The target is a bacterial ESAT-6-like protein. Its binding site runs along helices, where a long stripe of hydrophobic side chains is bordered by charged ones, and the binder is a helical miniprotein of 94 residues. Nothing here has been made or assayed, so every structure and outcome is a computed prediction.

Target sequence: MASNTVQVNYDEMTTIIKSMKSEQSEILQLTRQTKSKVDALHNNQWIGDAANKFDNEMAQRILPGMNRVASALGSAADCAQKIVNTIRDADEGTKSFFSNLG

Starting binder: DLSSALRELADFLRENGLDEEAEAIEEAIEDSEDDDDSSELVEAFLDAAEAYLARKIRALERKLSPSDLRSLLTFVRRVISFFAAFSAYIARSR

Folding the sequences together gives this model.
């Protein structure tokens, strides 16, 4: 193939985007479960210097980072969906322009 | 476990041309033995994940690519595997 012309496969891309959104939802659930387990350690009165360090890392760095990754995945899925929609709308416009017989 | 999930991510990142990020993860695995602390592993993962996602979002904005979408789906599965391992780690030890 001397030149590769990109061909949009709407069905395949829609399937992948749907999977990304479903898996992003699972990531958010895992993030919530992680926070719940950290809170449970607090409720069981784990205390001391190691517990304080762990709490600080979880609250200030790790849980916010997990949320940022989940948000970025959602943004990637949204970006892909917008592009698919734009190309689909252009295809429909082109098809309408050339449709002049019944 | 966390180290196993991170090694899989490092392999994935190398396949996607992110060698510096893969090296950072491998260093974090070695460093976690010195600190007795999983936080470095998780932070290395989060930093690498954000770098990968930023690169892929920019690539998709330039040109829609089924290859990039499949790569993103594979990455999402790595994130799920890692977060599940981390959640289990907290439940069993710290």
């Amino acid at each position: 193939m001397a030149s590769n012309t990109v061909q949009v496969n709407y069905d395949e891309m829609t399937t992948i985007i749907k999977s990304m959104k479903s898996e992003q939802s699972e990531i958010l659930q895992l993030t919530r479960q992680t926070k719940s387990k950290v809170d449970a350690l607090h409720n069981n009165q784990w205390i001391g210097d190691a517990a304080n360090k762990f709490d600080n890392e979880m609250a200030q760095r790790i849980l916010p980072g997990m949320n940022r990754v989940a948000s970025a995945l959602g943004s990637a899925a949204d970006c892909a969906q917008k592009i698919v929609n734009t190309i689909r709308d252009a295809d429909e416009g082109t098809k309408s322009f050339f449709s002049n017989l019944g | 476990d966390l180290s196993s999930a991170l090694r899989e991510l490092a392999d994935f990142l190398r396949e996607n041309g992110l060698d510096e990020e893969a090296e950072a993860i491998e260093e974090a695995i070695e460093d976690s033995e010195d600190d007795d602390d999983s936080s470095e592993l998780v932070e290395a993962f989060l930093d690498a994940a954000e770098a990968y996602l930023a690169r892929k979002i920019r690539a998709l904005e330039r040109k829609l690519s089924p290859s990039d979408l499949r790569s993103l789906l594979t990455f999402v599965r790595r994130v799920i595997s890692f977060f599940a391992a981390f959640s289990a780690y907290i439940a069993r030890s710290r």

Each mutant is compared with the parent, meaning the best design up to that point.

## Position 80

Q: The binder's Ile80 rests against the target's Glu23, Glu26 and Ile27. What does I80R do?

A: It is predicted to be beneficial, and the mutant becomes the parent. Arg80 stays against the target's Glu26 and Ile27 and forms a salt bridge with Glu23. Arginine probably suits this acidic border because its stem can cover hydrophobic surface while its tip pairs with a carboxylate.

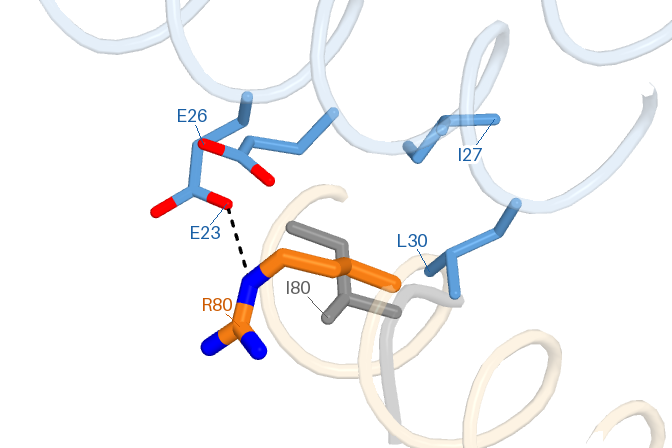
I80R beside the target's Glu23, Glu26, Ile27 and Leu30, with the old side chain gray, the new one orange and target residues blue. Here and below, any dashes link polar atoms that lie close in one sampled model; the description keeps to bonds found in a majority of the models.

## Positions 49 and 94

Q: Binder Ala49 touches target Val69, and the binder's last residue, Arg94, touches target Leu41. How do A49K and R94M fare together?

A: The mutant is predicted to bind much more weakly and is set aside. Both new residues keep the old partners, while binder Leu53 loses target Ala72 and binder Glu61 loses target Cys79. A long, charged lysine may sit poorly against valine, but the two replacements cannot be judged separately.

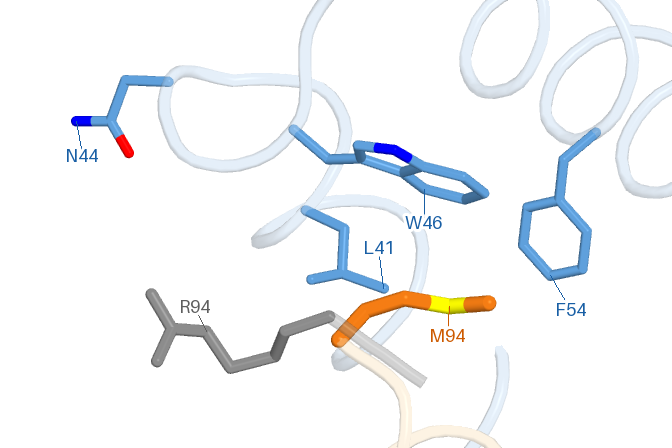
R94M with the target's Leu41, Asn44, Trp46 and Phe54.

## Valine at 53

Q: Binder Leu53 lies against the target's Ala72 and Leu73. What happens when L53V shortens it?

A: The replacement is predicted to be neutral, so the parent stands. Valine reaches the same target residues, suggesting that a smaller hydrophobic side chain is enough for this patch.

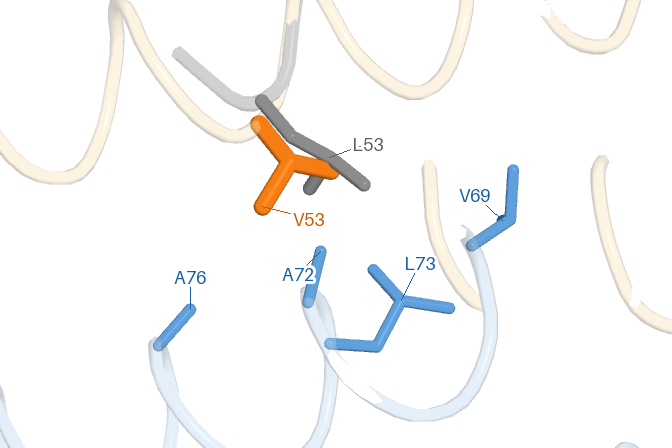
L53V with the target's Val69, Ala72, Leu73 and Ala76.

## Positions 64 and 86

Q: Leu64, in a binder loop, meets the target's Met13, Ile83, Val84 and Ile87. Binder Phe86 covers the target's Thr34, Met58, Ile62 and Met66. What follows from L64F and F86Q?

A: The pair is predicted to be strongly deleterious and is dropped. The mutant cannot be placed reliably on the target, so its contacts are unknown. Phenylalanine might crowd one hydrophobic patch, or polar glutamine might be a poor match for the other.

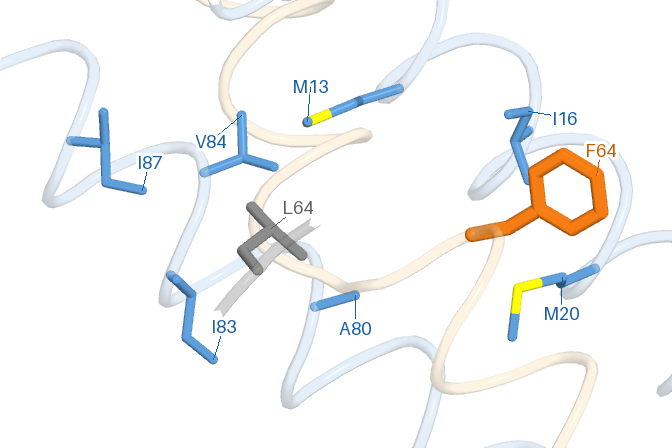
L64F, with the mutant laid onto the parent's pose, near the target's Met13, Ile83, Val84 and Ile87.

## Positions 64, 87 and 91

Q: Binder Leu64 sits in the patch around target Met13. Toward the other end, binder Ser87 hydrogen-bonds to target Lys37, which binder Ala91 also touches. What about L64I, S87L and A91E?

A: This mutant is predicted to bind more tightly, and all three replacements carry forward. Ile64 contacts the target's Met13, Ala80 and Ile83. Leu87 trades the hydrogen bonding for packing against the target's Gln33 and Thr34, and Glu91 lies against Lys37. Extra buried surface or a negative charge near the lysine could help, though no single replacement can take the credit.

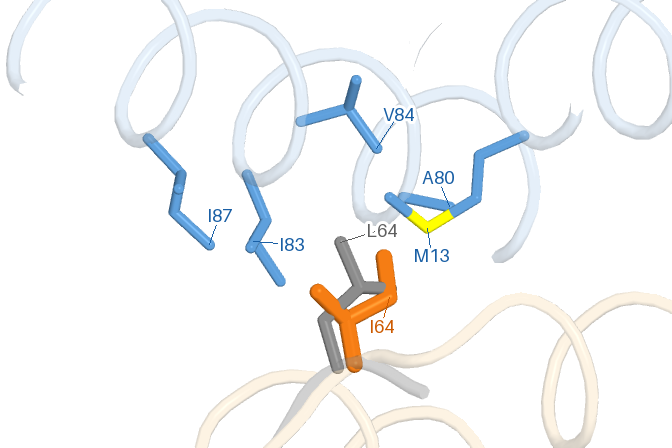
L64I with the target's Met13, Ala80, Ile83, Val84 and Ile87.

## Positions 28 and 86

Q: Binder Ala28 has no lasting contact with the target, whereas binder Phe86 spans the target's Thr34, Met58, Ile62 and Met66. What is the effect of A28G with F86L?

A: The combination is predicted to be beneficial and gives the next parent. Leu86 keeps the target's Met58 and Met66, and binder Ile90 now reaches Met58 too. A smaller hydrophobic residue may let its neighbor settle closer. Gly28 remains off the interface, but an indirect contribution cannot be excluded.

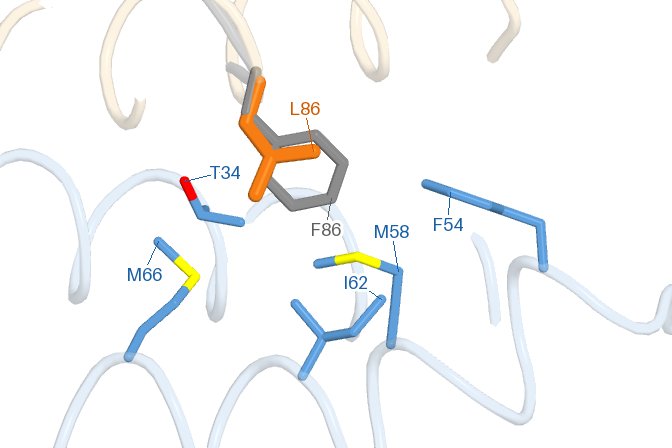
F86L with the target's Thr34, Phe54, Met58, Ile62 and Met66.

## Positions 83 and 94

Q: Binder Phe83 nestles among the target's Ile27, Leu30, Met66 and Val69, and binder Arg94 sits by target Leu41. How does a mutant with F83G and R94Y compare?

A: It is predicted to bind more weakly, and neither replacement is kept. Tyr94 still touches Leu41, but Gly83 only grazes Leu30 and Met66. Binder Leu86 also loses target Met66, and binder Leu46 loses target Val69. The likeliest explanation is the hollow left by the ring, perhaps compounded by glycine's tendency to loosen helices.

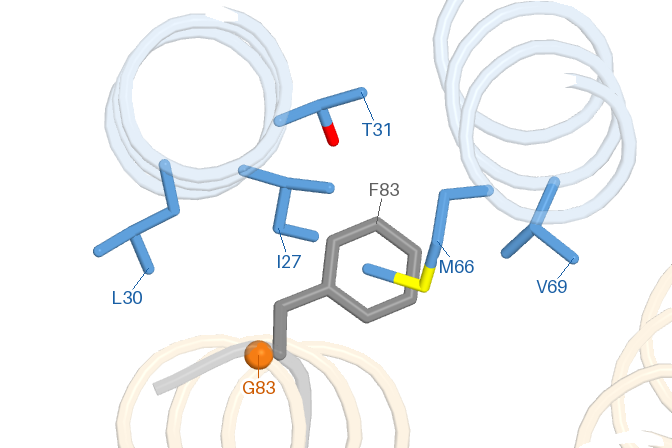
F83G with the target's Ile27, Leu30, Thr31, Met66 and Val69.

## Positions 42, 43 and 65

Q: Binder Val42 touches target Ile62, and binder Ser65 just brushes target Met13. Binder Glu43 forms a salt bridge with target Arg61 but lies near the like-charged Glu57. What do V42I, E43L and S65T change?

A: Predicted binding is essentially unchanged, and the parent stays. Ile42 adds contact with target Phe54, Leu43 rests on the target's Arg61 and Ile62, and Thr65 remains peripheral. Binder Glu40 takes over both the salt bridge and the proximity to Glu57, which may explain the even trade.

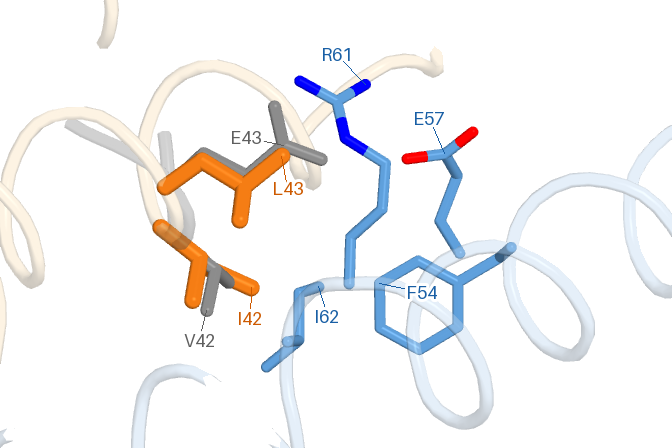
E43L and V42I with the target's Phe54, Glu57, Arg61 and Ile62.

## Phenylalanine at 53

Q: What if L53F puts a ring where binder Leu53 meets the target's Ala72 and Leu73?

A: This is predicted to be neutral, and leucine is retained. Phe53 has the same partners. With valine, leucine and phenylalanine performing alike, the patch seems fairly indifferent to size.

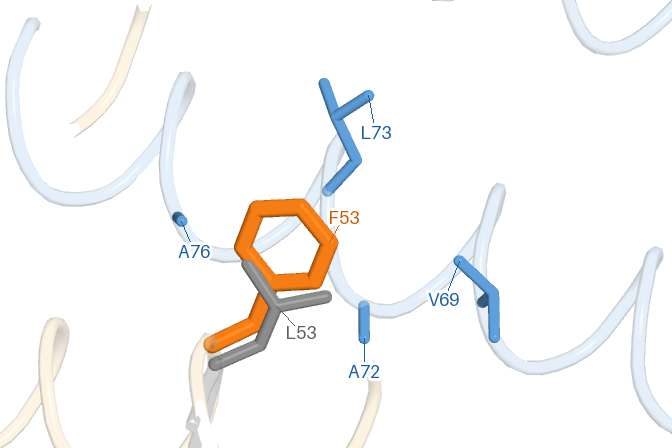
L53F with the target's Val69, Ala72, Leu73 and Ala76.

## Isoleucine at 80

Q: Binder Arg80 pairs with target Glu23 and leans on Glu26 and Ile27. What does the reversion R80I do in the current parent?

A: The mutant is predicted to bind more weakly, so arginine stays. Isoleucine touches the same residues without the salt bridge, and binder Leu46 loses target Val69. Arginine thus outperforms isoleucine in two backgrounds, plausibly helped by its charge.

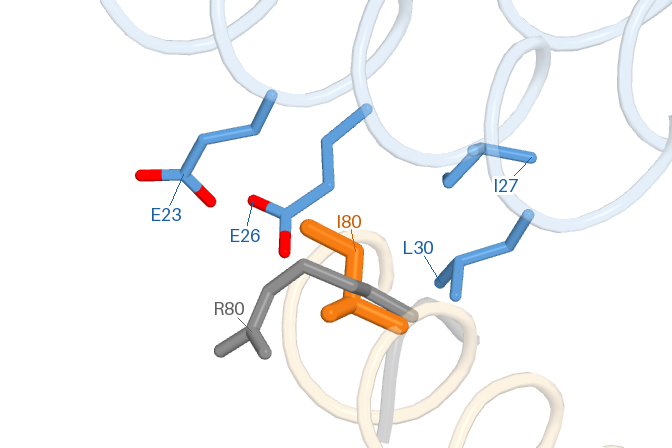
R80I with the target's Glu23, Glu26, Ile27 and Leu30.

## Position 73

Q: The binder's Leu73, within its fourth helix, covers the target's Ile16, Ser19 and Met20. How is L73P received?

A: Proline is predicted to be deleterious and is not adopted. It retains only Ile16, and nearby contacts shift, with binder Leu69 losing target Ile17. Proline has less reach and lacks the backbone hydrogen that a helix uses for hydrogen bonding, so packing and helix shape may both suffer.

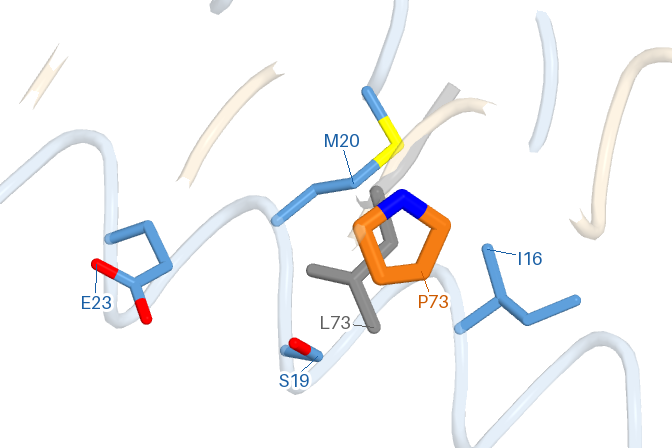
L73P with the target's Ile16, Ser19, Met20 and Glu23.

## Position 79

Q: Binder Val79 sits between the target's Ile27 and Leu73. What comes of V79Y?

A: Much weaker binding is predicted, and valine remains. Tyr79 touches the target's Ile27 and Val69, while binder Leu46 and Phe83 both lose Val69. The bulky ring appears to displace its neighbors in a closely fitted part of the interface.

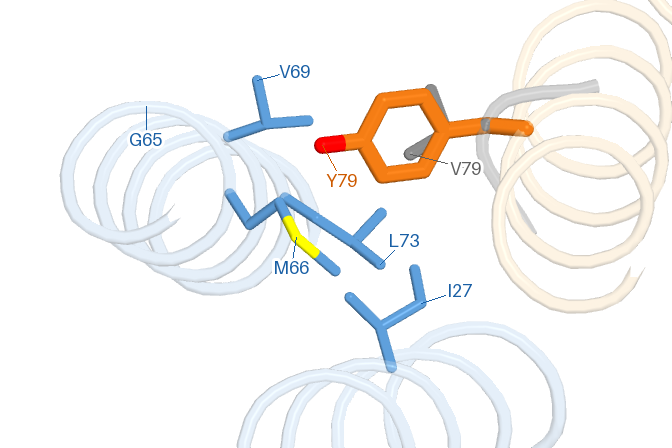
V79Y with the target's Ile27, Gly65, Met66, Val69 and Leu73.

## Positions 64 and 66

Q: Binder Ile64 contacts the target's Met13, Ala80 and Ile83, and binder Pro66 contacts the target's Glu12 and Met13. What do I64E and P66L do?

A: Together they are predicted to be deleterious, leaving the parent in place. Leu66 keeps the proline's partners, but Glu64 makes no stable contact. Binder Leu69 and Arg70 also lose the target's Ile17 and Ile16, respectively. A carboxylate probably suits this hydrophobic patch poorly, although removing proline from the start of a helix could also matter.

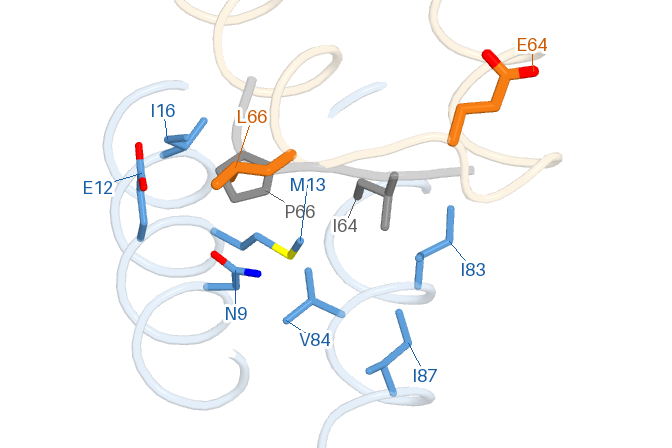
P66L and I64E with the target's Asn9, Glu12, Met13, Ile16, Ile83 and Ile87.

## Positions 43, 50 and 87

Q: Binder Glu43 and Glu50 form salt bridges with the target's Arg61 and Arg68, respectively, and binder Leu87 lies on the target's Gln33 and Thr34. What happens with E43A, E50D and L87V?

A: The mutant is predicted to bind more weakly and is discarded. Ala43 loses steady contact, Asp50 keeps its salt bridge but not its packing, and Val87 touches target Leu30 instead. Binder Glu91 gains a salt bridge with target Lys37, yet the three shorter side chains probably cover too little between them.

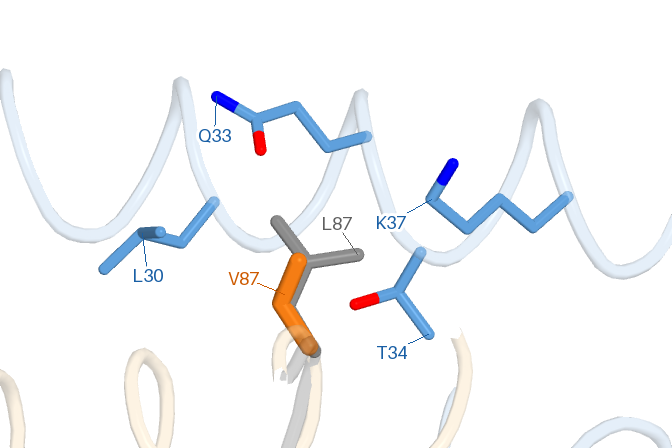
L87V with the target's Leu30, Gln33, Thr34 and Lys37.

## Positions 46, 61 and 91

Q: Binder Leu46 spans the target's Ile62, Gly65, Met66 and Val69. Binder Glu61 skims the target's Cys79 and Ile83, and binder Glu91 touches target Lys37. How do L46M, E61K and E91D fare?

A: The set is predicted to be deleterious, so none carries forward. Met46 loses target Ile62, and binder Glu43 no longer nestles against target Arg61. Lys61 reaches Cys79, and Asp91 forms a salt bridge with Lys37, but binder Arg94 now lies near that same positive charge. These mixed changes point to no clear cause.

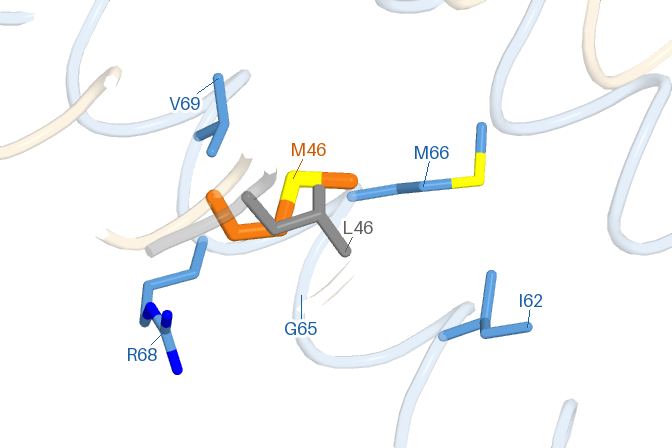
L46M with the target's Ile62, Gly65, Met66, Arg68 and Val69.

## Positions 43 and 80

Q: Binder Glu43 pairs with target Arg61 near Glu57, and binder Arg80 pairs with target Glu23. What if E43M and R80L make both hydrophobic?

A: The net effect is predicted to be neutral, and the parent is kept. Met43 rests on the target's Arg61 and Ile62. Leu80 touches the target's Glu23, Glu26 and Ile27 and takes over Leu30 from binder Ala84. Added packing and relief from Glu57's repulsion may offset the lost salt bridges, so neither bridge looks indispensable.

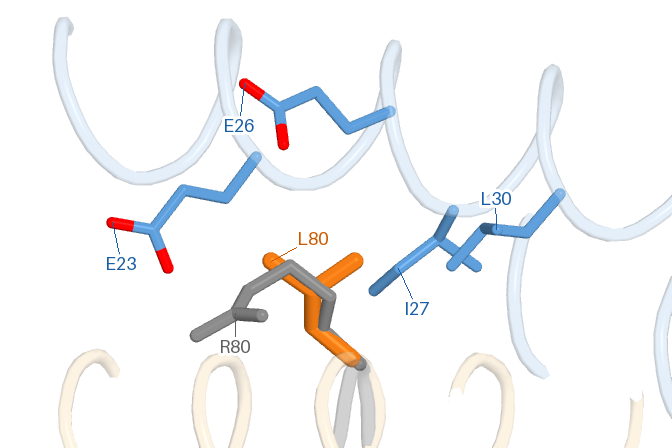
R80L with the target's Glu23, Glu26, Ile27 and Leu30.

## What the target wants

The best design carries A28G, L64I, I80R, F86L, S87L and A91E. It is predicted to bind much more tightly than the starting binder, and its interface is modelled with confidence.

Final binder: DLSSALRELADFLRENGLDEEAEAIEEGIEDSEDDDDSSELVEAFLDAAEAYLARKIRALERKISPSDLRSLLTFVRRVRSFFAALLAYIERSR

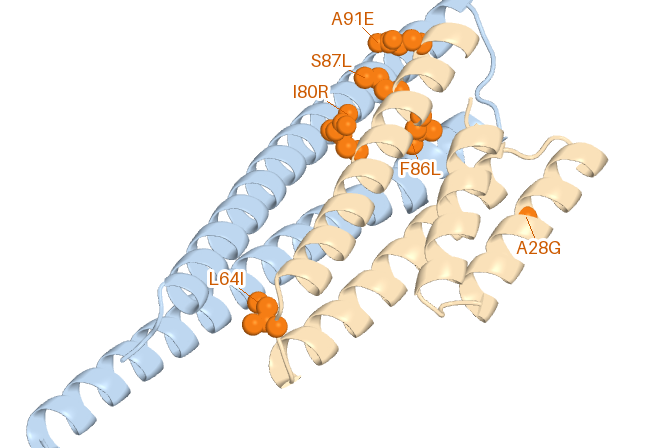
The final complex, with the target pale blue, the binder pale orange and side chains that differ from the start as orange spheres.

The predictions favor well-fitted hydrophobic side chains from the binder's third and fourth helices. At the center, binder Leu46, Val79, Phe83 and Leu86 cover the stripe containing the target's Ile27, Leu30, Met58, Met66 and Val69. Binder Ile64 and Leu73 serve the end around target Met13 and Met20, while binder Leu87 and Ile90 cover the end around target Thr34 and Phe54. Binder position 53 accepts hydrophobic residues of several sizes.

Along the borders, the predictions favor side chains long enough to lie against the target: arginine over isoleucine at binder position 80, and glutamates at 43, 50 and 91 facing the target's Arg61, Arg68 and Lys37. In combination mutants, leucine or methionine at 43 and leucine at 80 do about as well.

The clearest things to avoid are a bulky ring at binder position 79 and proline at 73. Glycine at 83, lysine at 49, glutamine at 86 and glutamate or phenylalanine at 64 also look unfavorable, though each appears only alongside another replacement.